Reading a nanobody interface on a peptidylprolyl isomerase

The surface this nanobody covers is a stretch of beta strands with a helix and loops alongside, on a peptidylprolyl isomerase from Flavobacteriales. Every structure and every effect on binding described here comes from a computer prediction, not an experiment.

The target sequence, which may be one domain of the protein: MARLIFSALLGALGLCAASCQRPEEAQPAQQLTSAEVQERLIEQNRAALEQERGFIKEFMDSTGWAFQPAGSGAHEYRVEQGSGSAIQDKELVNIRFRLTGLRGDLYQEGEQEVRVLRDPTAVWGLQYALQRARHGDSVVLLLPAHLGHGLAGEGEVPPMSPLVYYLRVL

The starting nanobody: QVQLQESGGGLVQAGGSLRLSCAVSGIISDDIVMYWYRQAPGKQRELVAIIVTEELTLYADSAKGRFTISRDNTKNTVYLQMDNLKPEDTAVYYCNAHENRRNYWGQGTQVTVSS

Backbone model:
């Protein structure tokens, strides 16, 4: 359920109670049919996804790098190709990383140990990127929110936040 | 308002070394990601190096093993140490920062490597 629906509907309804009457005041669900609610949610989701794609594109354009699509809206630029072995499914891999938003807001940094495609503590976008990597790689990884911390966010990462990983695969 | 100023370019023989400096002025976080780019005549600007933290630096293949990016936050300066220079390293070198949807570029410094 998008908060924008309640913000647009509930806020206006609450403020209009003073003098003249708009129809049907405090129950937003009674103002819209089920089909109208569904249509509004679909359009809001489409608009949010388009805006996210636009912000990711702005980031890529600002670098001038030839980012490669990495599936499901992710993009990556391999800054350095490592000389080590290719990473295998279930391999335990150490990374050094910094995680930011598209505007550079620091969310997290350090070293992390990830069991590739088997680690419930690592976002899927990162695990998929490791599956494509080899030891010694340096990568800048752009993840839409659904490949990151999603609608809920996590810690310093707000809800619906795209992620930038600066990543060295050790 | 952030301003970036490169210095340290010049003419050097192949095999030589140069250290570029990027002086940062204005309000900027100590942990902003900083970049070096270069642009040779008739070519597109290309990434050379990224400094994310003192322990996390990333290098393009053309720079790996020869160039070192570093930062001195007490001087608000980012450096690019360039060793074993080759004629193909001839370019204008730019430092860059991206913060709060703003993209900051310096004016560039010319590096010319003669054979």
């Amino acid at each position: 359920m998008a908060r924008l629906i309640f913000s647009a509907l509930l806020g206006a309804l609450g403020l209009c109670a003073a003098s003249c009457q708009r129809p049907e005041e405090a129950q937003p669900a009674q103002q819209l049919t089920s089909a109208e609610v569904q249509e509004r949610l679909i359009e809001q989701n489409r608009a949010a996804l388009e805006q996210e794609r636009g912000f990711i594109k702005e980031f890529m354009d600002s670098t001038g790098w030839a980012f490669q699509p990495a599936g499901s809206g992710a993009h990556e630029y391999r800054v350095e190709q490592g000389s080590g072995s290719a990473i295998q499914d279930k391999e335990l891999v150490n990374i050094r990383f910094r995680l930011t938003g598209l505007r550079g807001d620091l969310y997290q940094e350090g070293e992390q140990e990830v069991r590739v495609l088997r680690d419930p503590t690592a976002v899927w976008g990162l695990q998929y990127a490791l599956q494509r990597a080899r030891h010694g790689d340096s990568v800048v990884l752009l993840l839409p929110a659904h490949l990151g911390h999603g609608l809920a966010g996590e810690g310093e990462v707000p809800p619906m936040s795209p992620l930038v990983y600066y990543l060295r695969v050790l | 308002q952030v301003q970036l100023q490169e210095s340290g370019g010049g003419l050097v023989q192949a095999g030589g070394s140069l250290r570029l400096s990027c002086a940062v002025s204005g309000i900027i976080s100590d942990d902003i990601v900083m970049y070096w780019y270069r642009q040779a005549p008739g070519k597109q600007r290309e990434l050379v190096a990224i400094i994310v933290t003192e322990e996390l630096t990333l290098y393009a293949d053309s720079a790996k093993g020869r160039f070192t990016i570093s930062r001195d936050n007490t001087k608000n300066t980012v450096y690019l140490q360039m060793d074993n220079l080759k004629p193909e390293d001839t370019a204008v070198y730019y430092c860059n920062a991206h913060e709060n949807r703003r993209n900051y570029w310096g004016q560039g410094t010319q590096v010319t490597v003669s054979s």

Numbering is sequential along each chain and follows no antibody scheme. The binder's CDR1 and CDR2 lie against strands carrying target R96, R98 and Y166, its framework covers target W65 and V79, and its CDR3 reaches target S62 and R103. Each round makes substitutions in the binder and is compared with the parent, the best design so far.

What does L56A do in CDR2? It ranks far worse. Binder L56 rests against target R96, F97 and Y166, and with alanine the model finds no reliable placement for the binder. The shorter side chain probably leaves that patch uncovered.

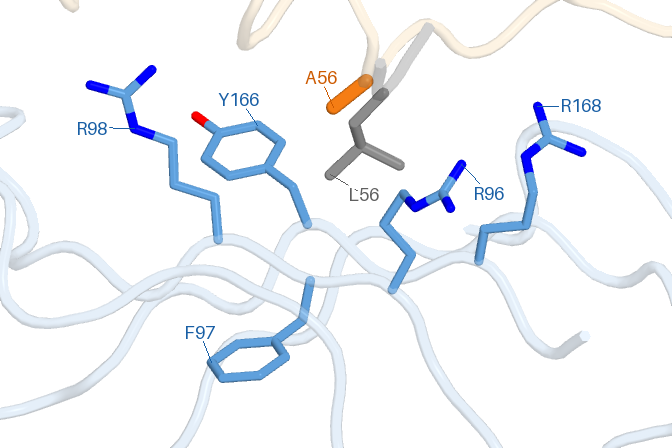
L56A, laid onto the parent's pose near target R96, F97 and Y166, with the old side chain gray, the new one orange and target residues blue. These views use one predicted model apiece and draw its polar contacts as dashes; a bond that most other predictions lack is treated as absent in the text.

How do T53N and E55I fare together in CDR2? The pair comes out far behind in the prediction. In the parent, binder T53 only grazes target R98 and E109, while the backbone of binder E55 hydrogen-bonds to target R96. The variant's binding mode is uncertain, and neither substitution can be blamed alone.

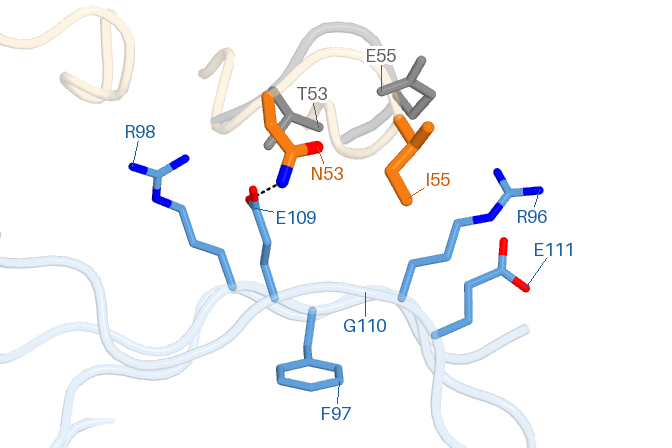
T53N and E55I, with target R96, R98 and E109.

What follows from L58I in CDR2? The predicted effect is negative. Binder L58 sits against target V79 and S138, and the variant has no dependable pose. Isoleucine is just as hydrophobic but branches nearer the backbone, so shape may matter here.

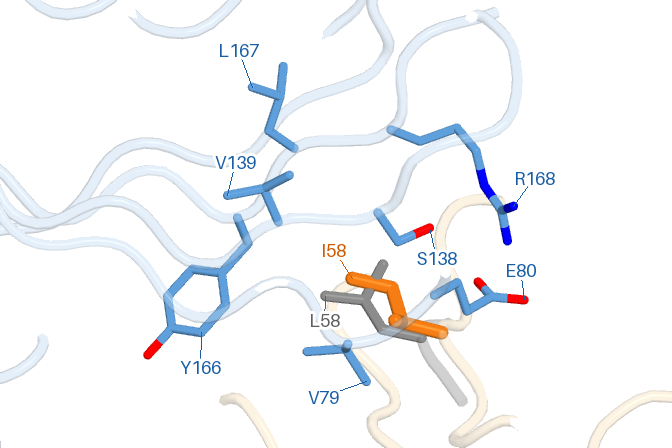
L58I, with target V79 and S138.

Where does L56G place the design? It ranks far worse. Glycine removes the side chain that meets target R96, F97 and Y166, and the model cannot settle on a complex. As with alanine, lost packing is the likely cause, perhaps compounded by a floppier backbone.

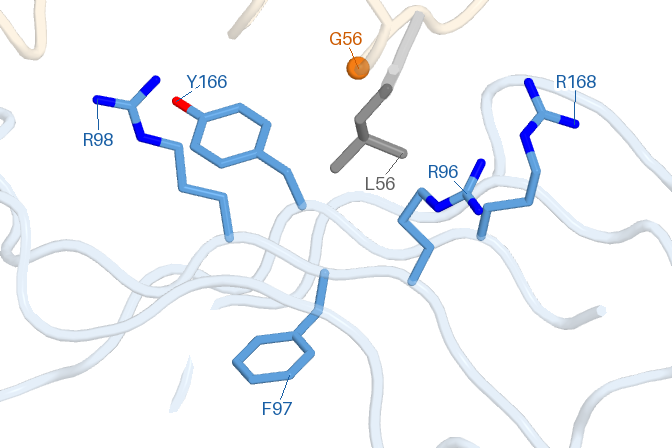
L56G, laid onto the parent's pose, with target R96, F97 and Y166.

What happens with D31T in CDR1 and V52I in CDR2? The modelled interaction gets much weaker. Binder D31 forms a salt bridge with target R98, binder V52 lies against R98 and Y166, and both hydrogen-bond to R98 through their backbones. No trustworthy pose emerges for the variant. The lost charge, the added bulk or both could be responsible.

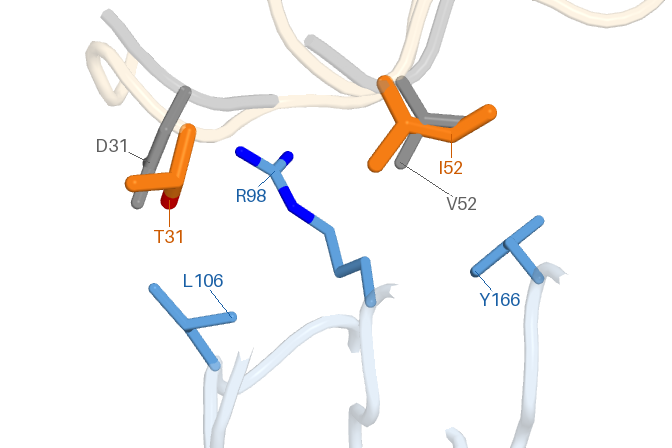
D31T and V52I, with target R98, L106 and Y166.

How does V33E perform in CDR1? It falls far behind in the prediction. Binder V33 contacts the aromatic target residue Y166, and the glutamate variant cannot be placed with confidence. Burying a charge where a hydrophobic group sat is plausibly costly.

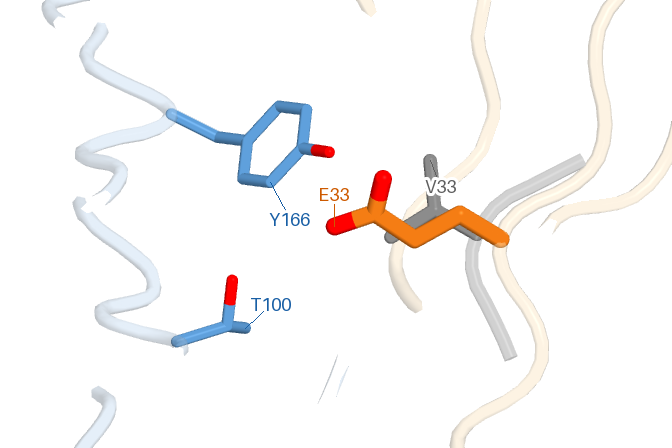
V33E, laid onto the parent's pose, with target T100 and Y166.

What is the effect of R101F in CDR3? It ranks far better and becomes the parent. Binder R101 lies against target R103, bringing like charges together. Phenylalanine keeps that contact without the charge and also reaches target E58, F59 and L102, so relieved repulsion and new hydrophobic packing probably both help. Binder N100 gains a hydrogen bond to R103, although binder D31 stops packing against R98 and binder Y37 loses its packing on W65 and its bond to the T63 backbone.

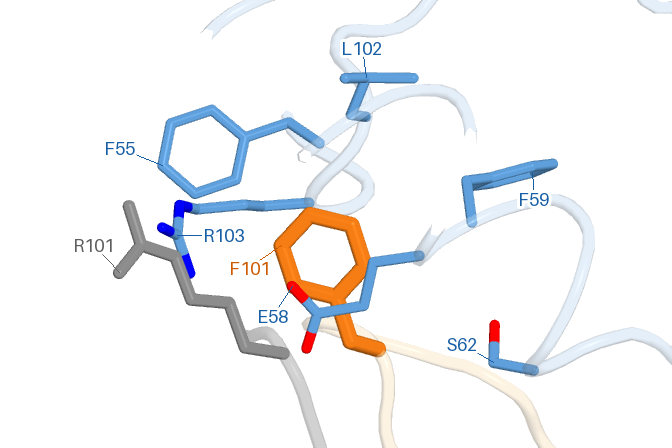
R101F, with target E58, F59, L102 and R103.

How does L56F compare with this new parent? It comes out behind in the prediction. The ring keeps leucine's contacts with target R96, F97 and Y166 and adds R98, L167 and R168. Elsewhere, binder L47 meets target V79 as binder L58 leaves it, and binder D61 bonds to the target Q81 backbone. The added contacts do not explain the drop, though a bulky ring may shift how the binder sits.

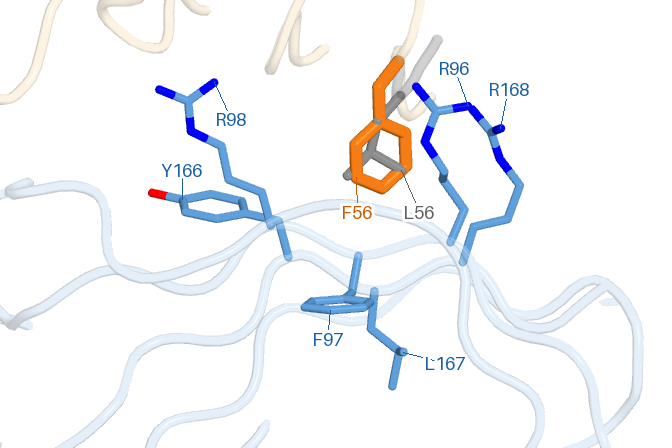
L56F, with target R96, F97, R98, Y166, L167 and R168.

What does L56Y do at the same position? The modelled interaction gets much weaker. Leucine's fit against target R96, F97 and Y166 gives way to an uncertain pose. With smaller and aromatic replacements all ranking lower, this spot seems to suit a medium-sized aliphatic side chain.

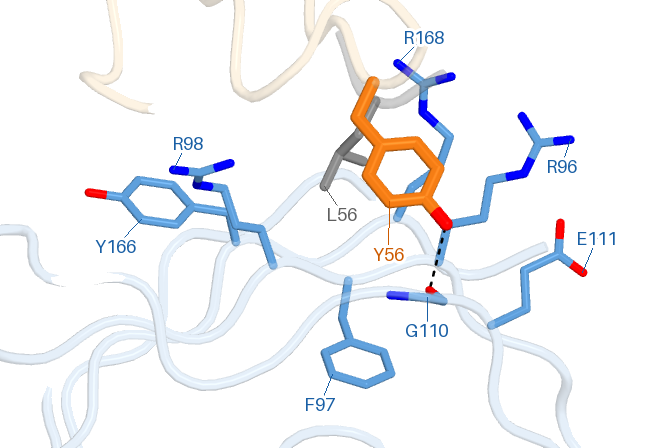
L56Y, with target R96, F97, Y166 and R168.

What comes of D30S in CDR1? The ranking is essentially unchanged, and the parent stays. Neither aspartate nor serine makes lasting contact with the target, which probably explains why removing this charge matters so little.

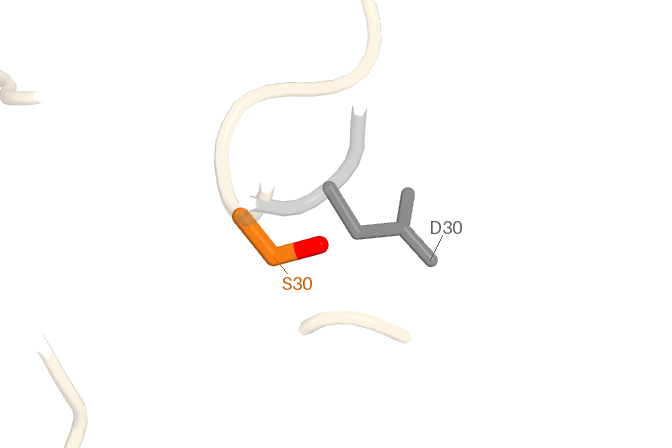
D30S, with no target residue near enough to be drawn.

How does L58H fare? It ranks far worse. Histidine still touches target V79 and S138 and adds a hydrogen bond to S138. Binder D31 regains its packing on target R98, I50 reaches V79 and the Y59 backbone bonds to E80, while L47 loses W65. These gains do not account for the result. Taken with isoleucine, it suggests that the site prefers both leucine's shape and its nonpolar character.

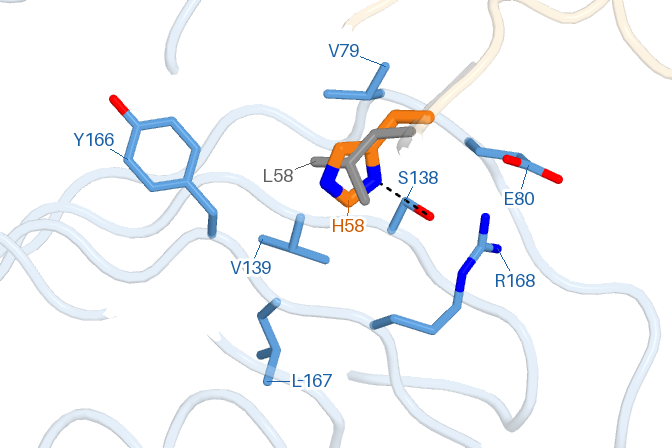
L58H, with target V79 and S138.

What results from V33I in CDR1 together with V52A in CDR2? The predicted effect is positive, and this design, which retains F101, becomes the parent. Binder I33 keeps target Y166 and extends to R98. Binder A52 preserves valine's contacts with both, including the backbone hydrogen bond to R98. Binder T53 now settles against target R98 and E109, and L47 against V79. One side chain growing as the other shrinks may improve the fit, but the credit belongs to the pair.

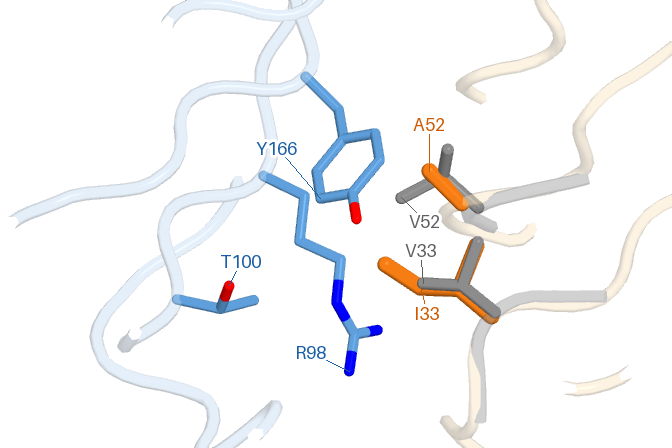
V33I and V52A, with target R98, T100 and Y166.

What does F101R do in this setting? The design comes out far behind in the prediction. In this parent, binder F101 lies against target F55, E58, F59, L102 and R103, whereas arginine keeps only the like-charged R103. Binder H98 and N100 lose hydrogen bonds to target S62 and R103 respectively, and packing gained by Y37 on W65 and I50 on Y166 evidently does not compensate. The reversal supports the value of phenylalanine here.

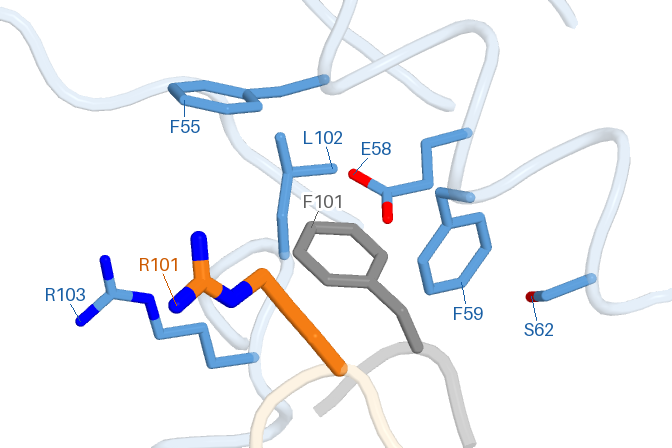
F101R, with target F55, E58, F59, L102 and R103.

How does N103H perform in CDR3? The modelled interaction gets weaker. Like binder N103, histidine hydrogen-bonds to the backbone of target S62. It also packs against that residue, while binder H98 ceases to. Binder D31 gains a salt bridge to target R98, and I50 meets Y166. The contacts give no clear cause, though the histidines may compete for room.

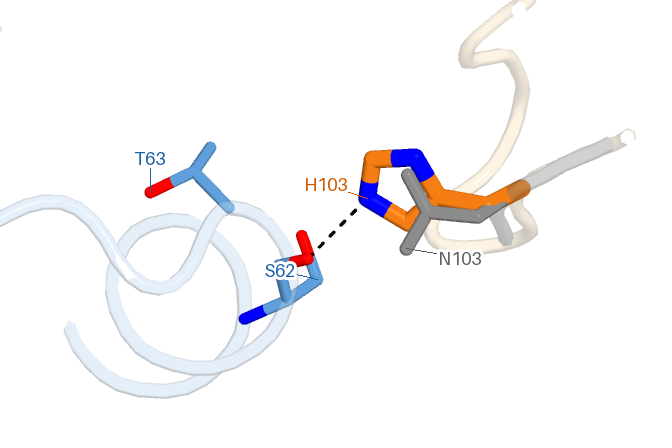
N103H, with target S62 and T63.

What happens with I33W in CDR1 and Y59T in CDR2? The pair ranks far worse. Binder I33 fits against target R98 and Y166, while binder Y59 only brushes V79 and E80. The model offers no convincing complex for the variant. Tryptophan may be too large, but Y59T could also contribute.

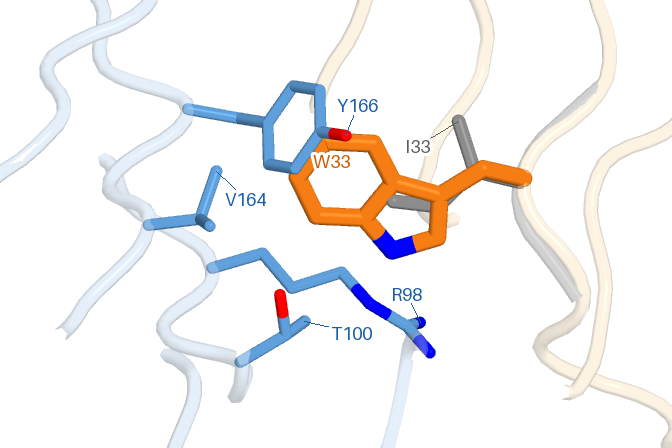
I33W, laid onto the parent's pose, with target R98, T100 and Y166.

The best design overall carries V33I, V52A and R101F. It ranks far better than the start, and its interface is predicted with confidence.

Its sequence: QVQLQESGGGLVQAGGSLRLSCAVSGIISDDIIMYWYRQAPGKQRELVAIIATEELTLYADSAKGRFTISRDNTKNTVYLQMDNLKPEDTAVYYCNAHENFRNYWGQGTQVTVSS

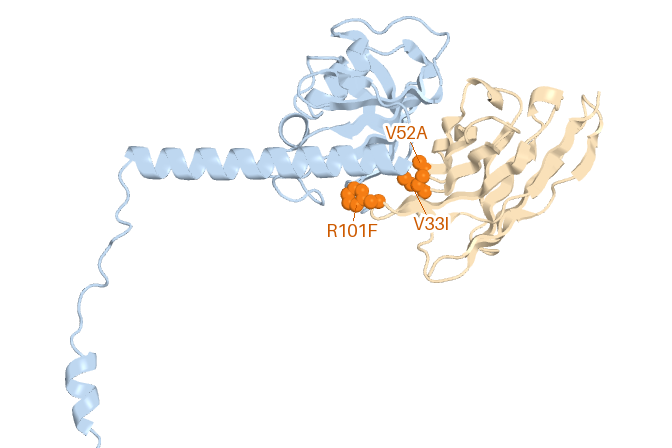
The final complex, with the target pale blue, the binder pale orange and side chains that differ from the start as orange spheres.

On this target, the predictions favor an uncharged aromatic side chain at binder position 101, covering target F55, F59 and L102 beside R103. On the strands they favor leucine at binder 56, against target R96, F97 and Y166, and leucine at binder 58, against V79 and S138. Around target R98 and Y166, they favor isoleucine at binder 33 paired with alanine at 52. Asparagine is preferred to histidine at binder 103, and position 30 accepts serine. Binder Y35, Y37, L47 and I50 surround target W65, and K64 pairs with target E80, though these positions are untested.

The predictions argue against arginine at binder 101, glutamate at 33, tiny or aromatic residues at 56, and isoleucine or histidine at 58. They favor a well-matched shape over simply adding contacts.